The target, a four-helix bundle protein from Pseudomonadota: MSGFGNYARRAKEIEREIFLRGLALGVDWDDPIRLRALARHALSCKPGCVDSLFRSALSEDKLTAELFALSELMLHTMRQSAQIDVNTSAGKTWKAFGRALYQEAELLAQSKG

The starting binder, a nanobody: EVQLVESGGRLVRTGGSLRLSCAASGDIFSIFVLGWFRQAPGKEREVVAEINRSVDLTWHADFVKGRFTISRDNAKNTVYLQMNSLKPEDTAVYYCAAHLSFLSGGGPAHWGQGTQVTVSS

In silico complex, binder last:
């Protein structure tokens, strides 16, 4: 698939956006248990859930909505790069949260059958 | 049950500008990424640009080099492709595509019918 040049640059951009929002929300990027919980919450946000959070008057809900949308975008990007055998590891946060996202995505897929 | 309708494709001269529109309807909350793709005669379909529906992140193919800009208007459920400095090699059918969220099952992209852009010398 031509047209997307550098998955590593895309991954760094996504990582930066996730890190900043997590920092604002008090996410501990060094705690794998908390990262698993965050990943589960992000991937369990049903269609329309992100949109409802964006419409909230609370700034924390808008940040959460952005973090959830970015988490799904991160998972999508990881899967796209794996299909073309390209390393998308951006940095420490990407590696830690990426593991959490893959693990939770697998569990959710199993529970859906 | 996502429907995508492209519009705006026409004949333009080299150096001209054109804006394409893609109106989304149906289960729009399932969409997380919208994009523009193109297919020239005898070539494979290629990505031109993508935009996230919820956060302000966009990606553009290197071959457009700032000539094309993707944007969105969520109030109208519409995505645009602003095409400037058009060249004959931009001649193609341009398609709108939607990628659905993980919780909606994901799967293959949903495609519109396409709109023809022709750039004359």

The site is mostly helical. The target offers nonpolar side chains such as Leu43, Phe54 and Leu70 among polar ones such as Arg10, Asp51, Glu72 and His76, along with a loop around Pro47. Each chain is numbered sequentially, without an antibody numbering scheme.

All structures and binding outcomes here are computed predictions, not assay results. Each round compares a variant with the baseline, the best design so far, and its changes are kept only if it ranks higher.

## Round 1: F102Y

Is the F102Y variant predicted to be the better binder?

Result: No, it is predicted to be worse. Phe102 in CDR3 lies against target Arg79, Ala105 and Leu108, and its backbone hydrogen-bonds to Glu72. The variant has no reliable pose, but tyrosine's hydroxyl may be costly to bury among these largely nonpolar neighbours.

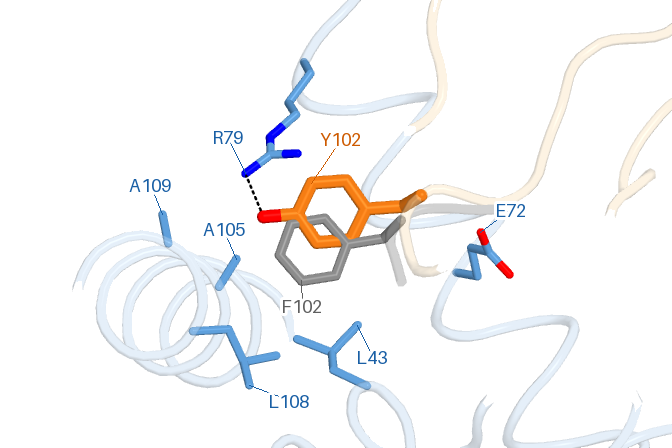
F102Y near target Glu72, Arg79, Ala105 and Leu108, with the old side chain gray, the new one orange and target residues blue. The close-ups each come from a single predicted structure, whose polar contacts are dashed; a bond that most other predictions lack is treated as absent in the text.

## Round 2: F32H/W59Y

Is the nanobody a worse binder after F32H/W59Y?

Result: Yes, it is predicted to bind worse. Binder Phe32 rests on target Glu72 and His76, and binder Trp59 on target Phe4 and Arg10. Both new rings are smaller and may cover less surface, but the variant's placement is uncertain and neither change can be singled out.

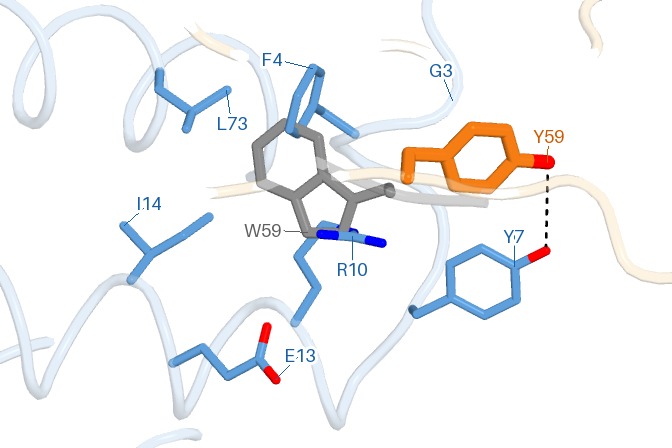
W59Y near target Phe4, Tyr7 and Arg10.

## Round 3: F29I

Does F29I affect how the nanobody binds?

Result: It seems to: predicted binding weakens. Phe29 in CDR1 covers target Gly48 and Asp51. Glycine leaves the backbone exposed, which may suit a flat ring better than branched isoleucine, although there is no dependable model of the new contacts.

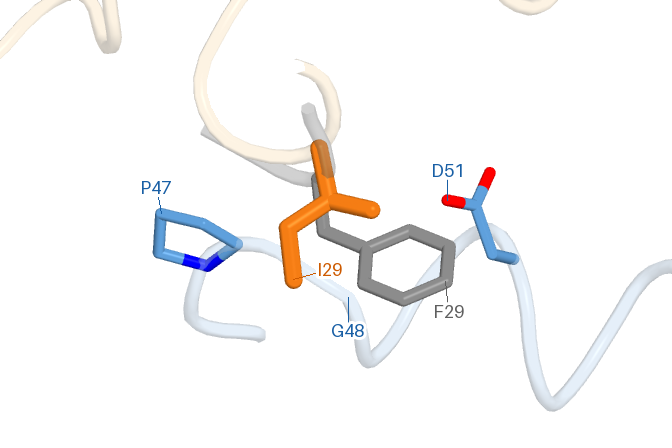
F29I beside target Pro47, Gly48 and Asp51.

## Round 4: S54W

If S54W is introduced, is binding predicted to drop?

Result: Yes, it is predicted to drop. The small Ser54 in CDR2 touches the target's Phe54. Tryptophan may be too bulky for this space, though the variant cannot be placed with confidence.

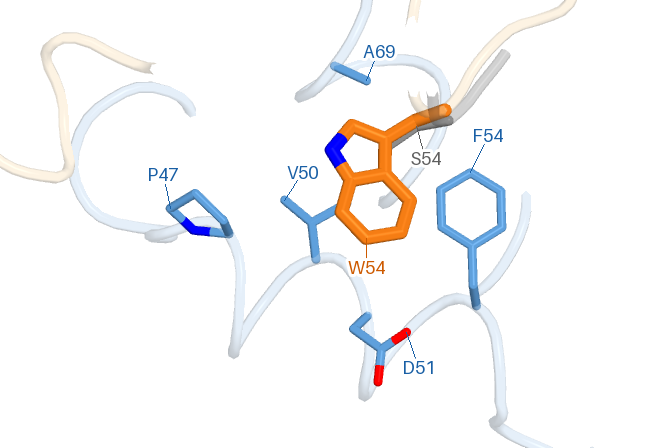
S54W near target Val50, Phe54 and Ala69.

## Round 5: F29N/E50M

Does the F29N/E50M variant bind less or more avidly than the baseline?

Result: Far less avidly, by prediction. Asparagine removes the ring lying on target Gly48 and Asp51, while uncharged methionine cannot keep binder Glu50's salt bridge to target Arg10. Either loss could matter, and the resulting pose is uncertain.

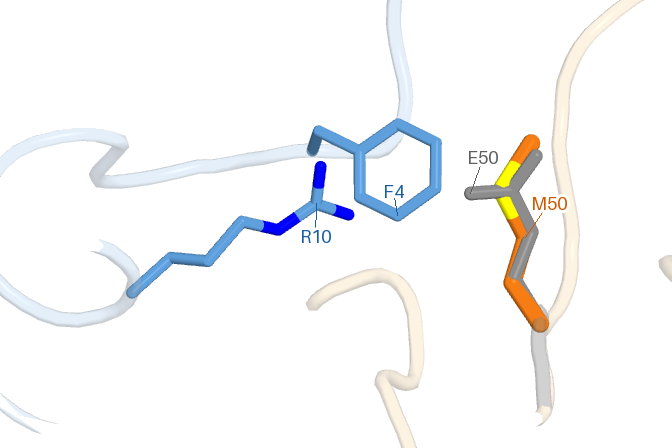
E50M near target Phe4 and Arg10, with the variant laid onto the earlier design's pose.

## Round 6: L57V

Does the L57V variant bind more tightly than the baseline?

Result: No, predicted binding is much weaker. Leu57 in CDR2 only grazes target Glu13, Leu70 and Leu73, and the variant has no trustworthy pose. Valine is shorter and branches nearer the backbone, but such light contacts do not explain so large a loss.

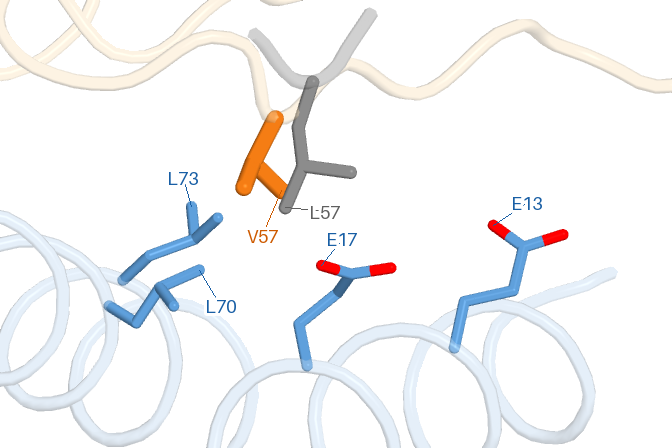
L57V near target Glu13, Glu17, Leu70 and Leu73.

## Round 7: W59E

Is W59E predicted to make a better binder?

Result: No, it is predicted to make a worse one. Trp59 in CDR2 lays a broad ring against target Phe4 and Arg10. Glutamate could in principle pair with that arginine, but no reliable pose supports this, and the charge apparently cannot replace the ring.

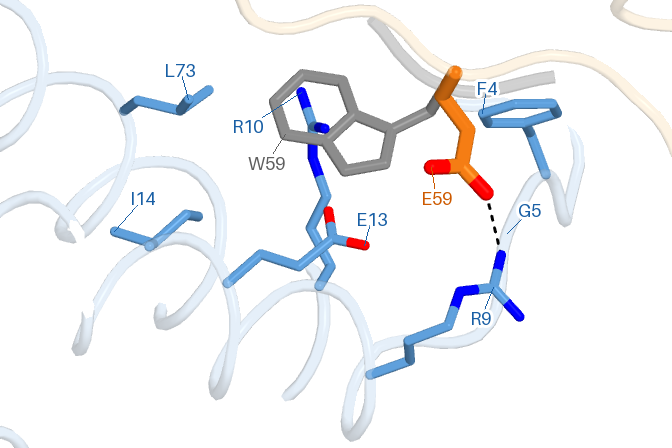
W59E near target Phe4, Arg9 and Arg10.

## Round 8: S30A/S101Y

Is the nanobody worse than the baseline after S30A/S101Y?

Result: Yes, it is predicted to bind far worse. Binder Ser30 just brushes target Pro47, as binder Ser101 does target Glu72. Tyrosine might crowd the interface, or the serines might support their loops, but paired changes and an uncertain pose leave the cause open.

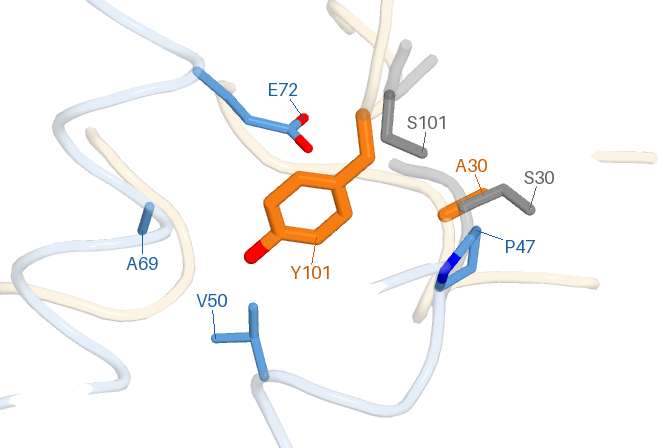
S30A/S101Y near target Pro47, Val50, Ala69 and Glu72.

## Round 9: W59A

Does W59A have any effect on binding?

Result: It appears to: predicted binding weakens sharply. Alanine strips away the ring that meets target Phe4 and Arg10, and no convincing pose emerges. Together with W59E, this suggests that the interface depends on tryptophan's large surface.

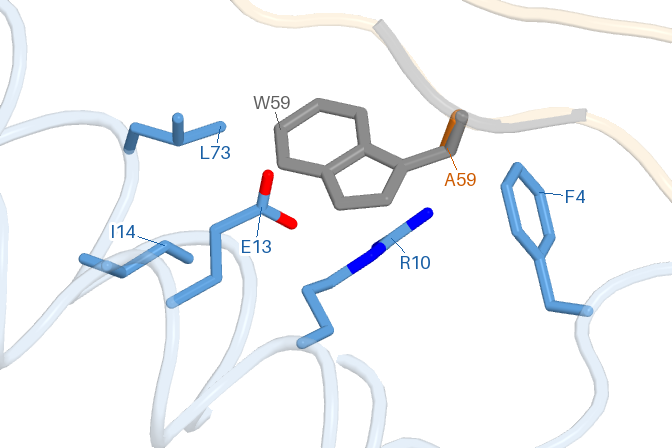
W59A near target Phe4, Arg10 and Ile14, with the variant overlaid on the earlier design's pose.

## Round 10: S54I

Suppose S54I is introduced. Is binding predicted to fall?

Result: No, it is predicted to rise. Where serine meets only the target's Phe54, isoleucine also reaches its Val50 and Ala69. A medium-sized hydrophobic side chain seems to fit this nonpolar patch, where tryptophan may be too large. S54I joins the baseline.

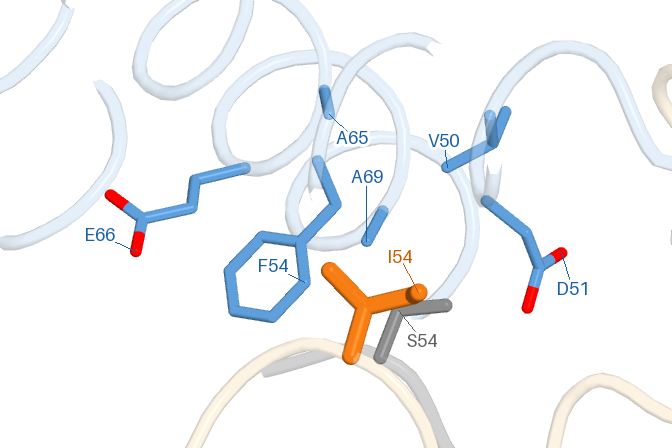
S54I near target Val50, Phe54 and Ala69.

## Round 11: S30N/R53S

Does S30N/R53S make the nanobody bind less or more avidly?

Result: Much less avidly, as modelled. Binder Asn30 skims target Pro47 just as serine does. Replacing Arg53, however, removes the salt bridge to target Asp51, and binder Phe32 also loses contact with target His76. The missing bridge is the likelier cause, though it is not tested alone.

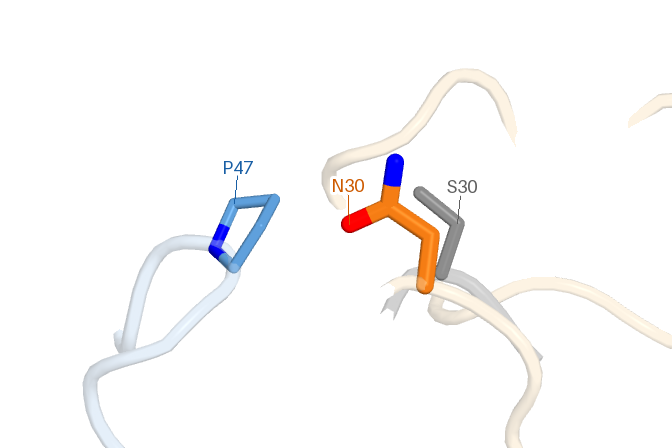
S30N beside target Pro47.

## Round 12: F32I

Does the F32I variant hold the target more tightly than the baseline?

Result: Yes, it is predicted to bind more tightly. Phe32 in CDR1 contacts target Glu72, Leu73 and His76, whereas isoleucine keeps only Glu72. Binder Val33 now meets target His76, and binder Lys65 no longer sits near the like-charged target Arg9. The smaller side chain may let the surrounding interface settle better. F32I joins S54I in the baseline.

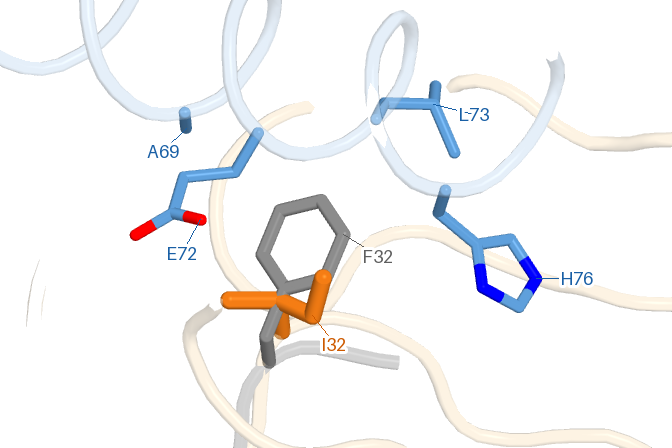
F32I near target Glu72, Leu73 and His76.

## Round 13: F29R/R53K

Is the F29R/R53K variant predicted to be the better binder?

Result: No, it is predicted to be far worse. Binder Phe29 covers target Pro47, Gly48 and Asp51, while arginine there hardly reaches Pro47. Binder Lys53 keeps the positive charge but loses the salt bridge to target Asp51. Charge alone seems insufficient here, although the two effects cannot be separated.

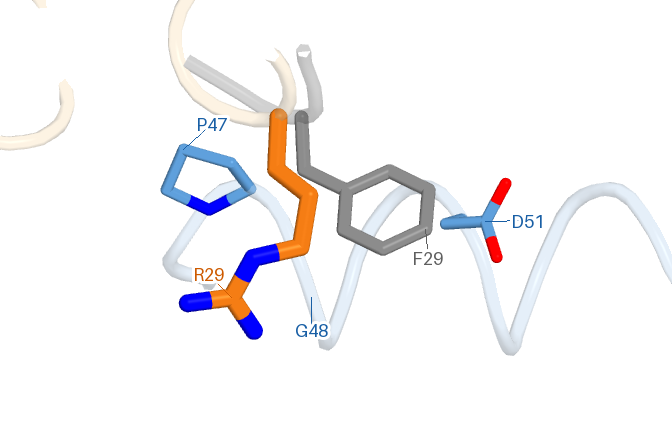
F29R beside target Pro47, Gly48 and Asp51.

## Round 14: I32L/I54P

Does I32L/I54P leave the nanobody a worse binder?

Result: Yes, its predicted binding is much worse. Binder Leu32 keeps the contact with target Glu72, but Pro54 retains only target Ala69, giving up Val50 and Phe54. Binder Val33 leaves target His76, and binder Glu50 loses hydrogen bonds to target His76 and Gln80, although binder Asn52 gains contact with target Leu73. Proline may distort CDR2, but leucine could also contribute.

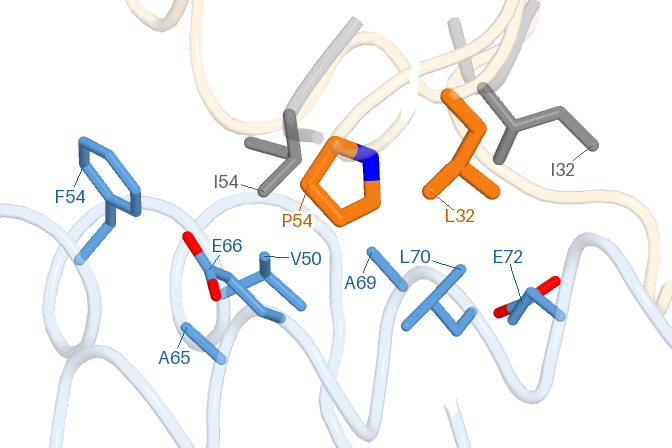
I32L/I54P near target Val50, Phe54, Ala69 and Glu72.

## Round 15: L57S/L103R

Does L57S/L103R alter binding to the target?

Result: It seems to: computed binding weakens greatly. Binder Leu103 contacts target Leu43 and Glu72, while arginine runs along target Leu43 to Lys46 and hydrogen-bonds to the backbone of Leu43 and Ser44. Binder Ser57 loses leucine's faint contacts with target Glu13, Ile14 and Glu17. Binder Phe29 also leaves target Pro47, and Trp59 loses a hydrogen bond to target Asn6. Given L57V, losing Leu57 plausibly outweighs arginine's new contacts.

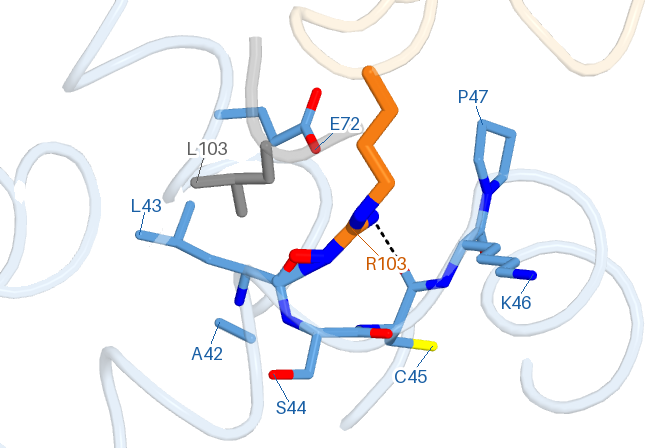
L103R near target Leu43, Ser44, Cys45 and Lys46, with the old binder laid onto the new pose.

## Round 16: V55Y/F102Y

With V55Y/F102Y in place, is binding predicted to drop?

Result: Yes, it is predicted to drop steeply. Binder Val55 sits against target Glu66 and Leu70, and in this baseline Phe102 meets target Leu75, His76 and Arg79. The variant's pose is unresolved. F102Y is unfavorable alone in round 1, and a bulky Tyr55 may add crowding.

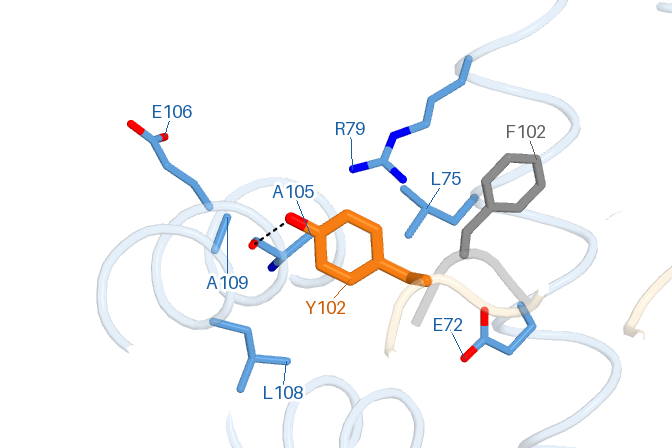
F102Y near target Glu72, Leu75, Arg79 and Leu108.

## Round 17: H99F/P108F

Does the H99F/P108F variant bind less or more avidly than the baseline?

Result: More avidly, by prediction. Phe99 in CDR3 rests on target His76, as histidine does, and binder position 108 makes no lasting target contact before or after. Binder Glu50 loses its hydrogen bond to target Gln80, so the contacts do not explain the gain. A less polar ring or an altered loop shape might help, but neither change is isolated. Both join the baseline.

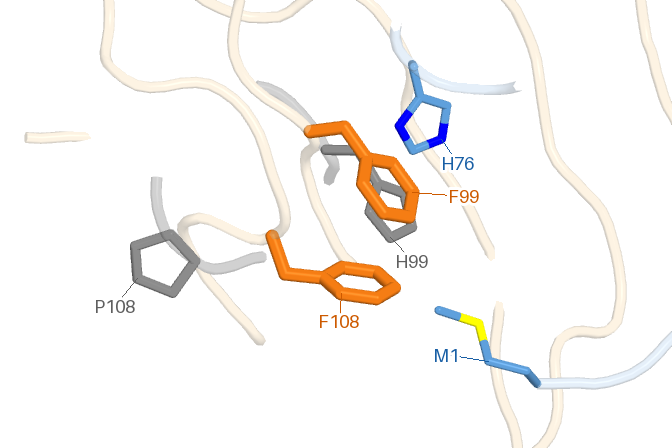
H99F/P108F with target Met1 and His76.

## Round 18: I32Y/L103V

Does the I32Y/L103V variant bind more tightly than the baseline?

Result: No, predicted binding is weaker. Binder Tyr32 keeps target Glu72 and adds Pro47 and Ala69. Binder Val103 trades target Ser44 and Lys46 for Leu43 and a backbone hydrogen bond to Lys112. A ring at position 32 may fit less well despite its reach, consistent with round 12, but valine could share the blame.

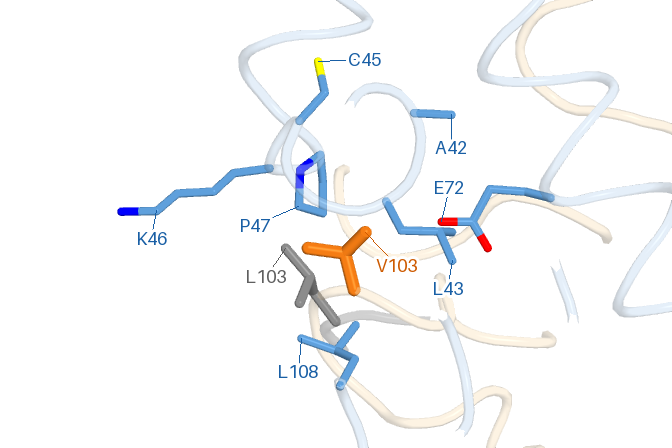
L103V near target Leu43, Cys45 and Lys46.

## What does this target want from a binder?

The best design comes from round 17 and carries F32I/S54I/H99F/P108F. It is predicted to bind far better than the start, with a confidently modelled interface.

Its sequence: EVQLVESGGRLVRTGGSLRLSCAASGDIFSIIVLGWFRQAPGKEREVVAEINRIVDLTWHADFVKGRFTISRDNAKNTVYLQMNSLKPEDTAVYYCAAFLSFLSGGGFAHWGQGTQVTVSS

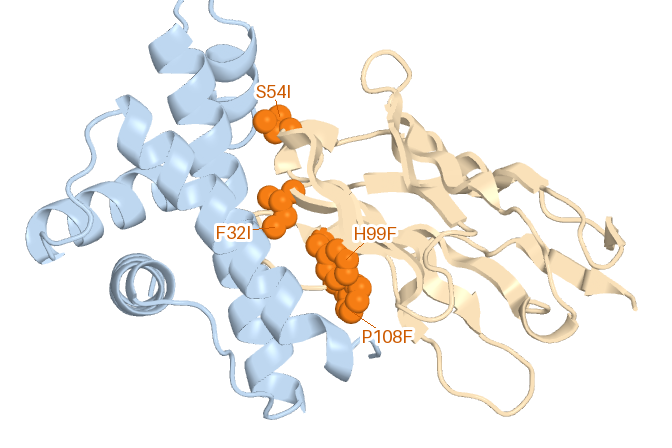
The final complex, with the target pale blue, the binder pale orange and side chains that differ from the start as orange spheres.

The predictions favor aromatic side chains at three binder positions: Phe29 over target Pro47 and Gly48, Trp59 against target Arg10, and Phe102 among target Leu43, Leu75, Ala105 and Leu108. They favor medium-sized aliphatic ones nearby: Ile54 on target Val50, Phe54 and Ala69, Ile32 beside target Glu72, and Leu57 despite its modest contacts.

On evidence from paired changes only, they also favor keeping the salt bridges from binder Arg53 to target Asp51 and from binder Glu50 to target Arg10, retaining binder Val55 and Leu103, and taking Phe99 and Phe108 together.

They weigh against replacing the rings at binder positions 29 and 59, adding a hydroxyl at 102, shortening Leu57, or putting a large ring at 32 or 54. Proline at 54 is also suspect. Across this site, the predictions appear to reward a side chain's fit more than the number of residues it touches.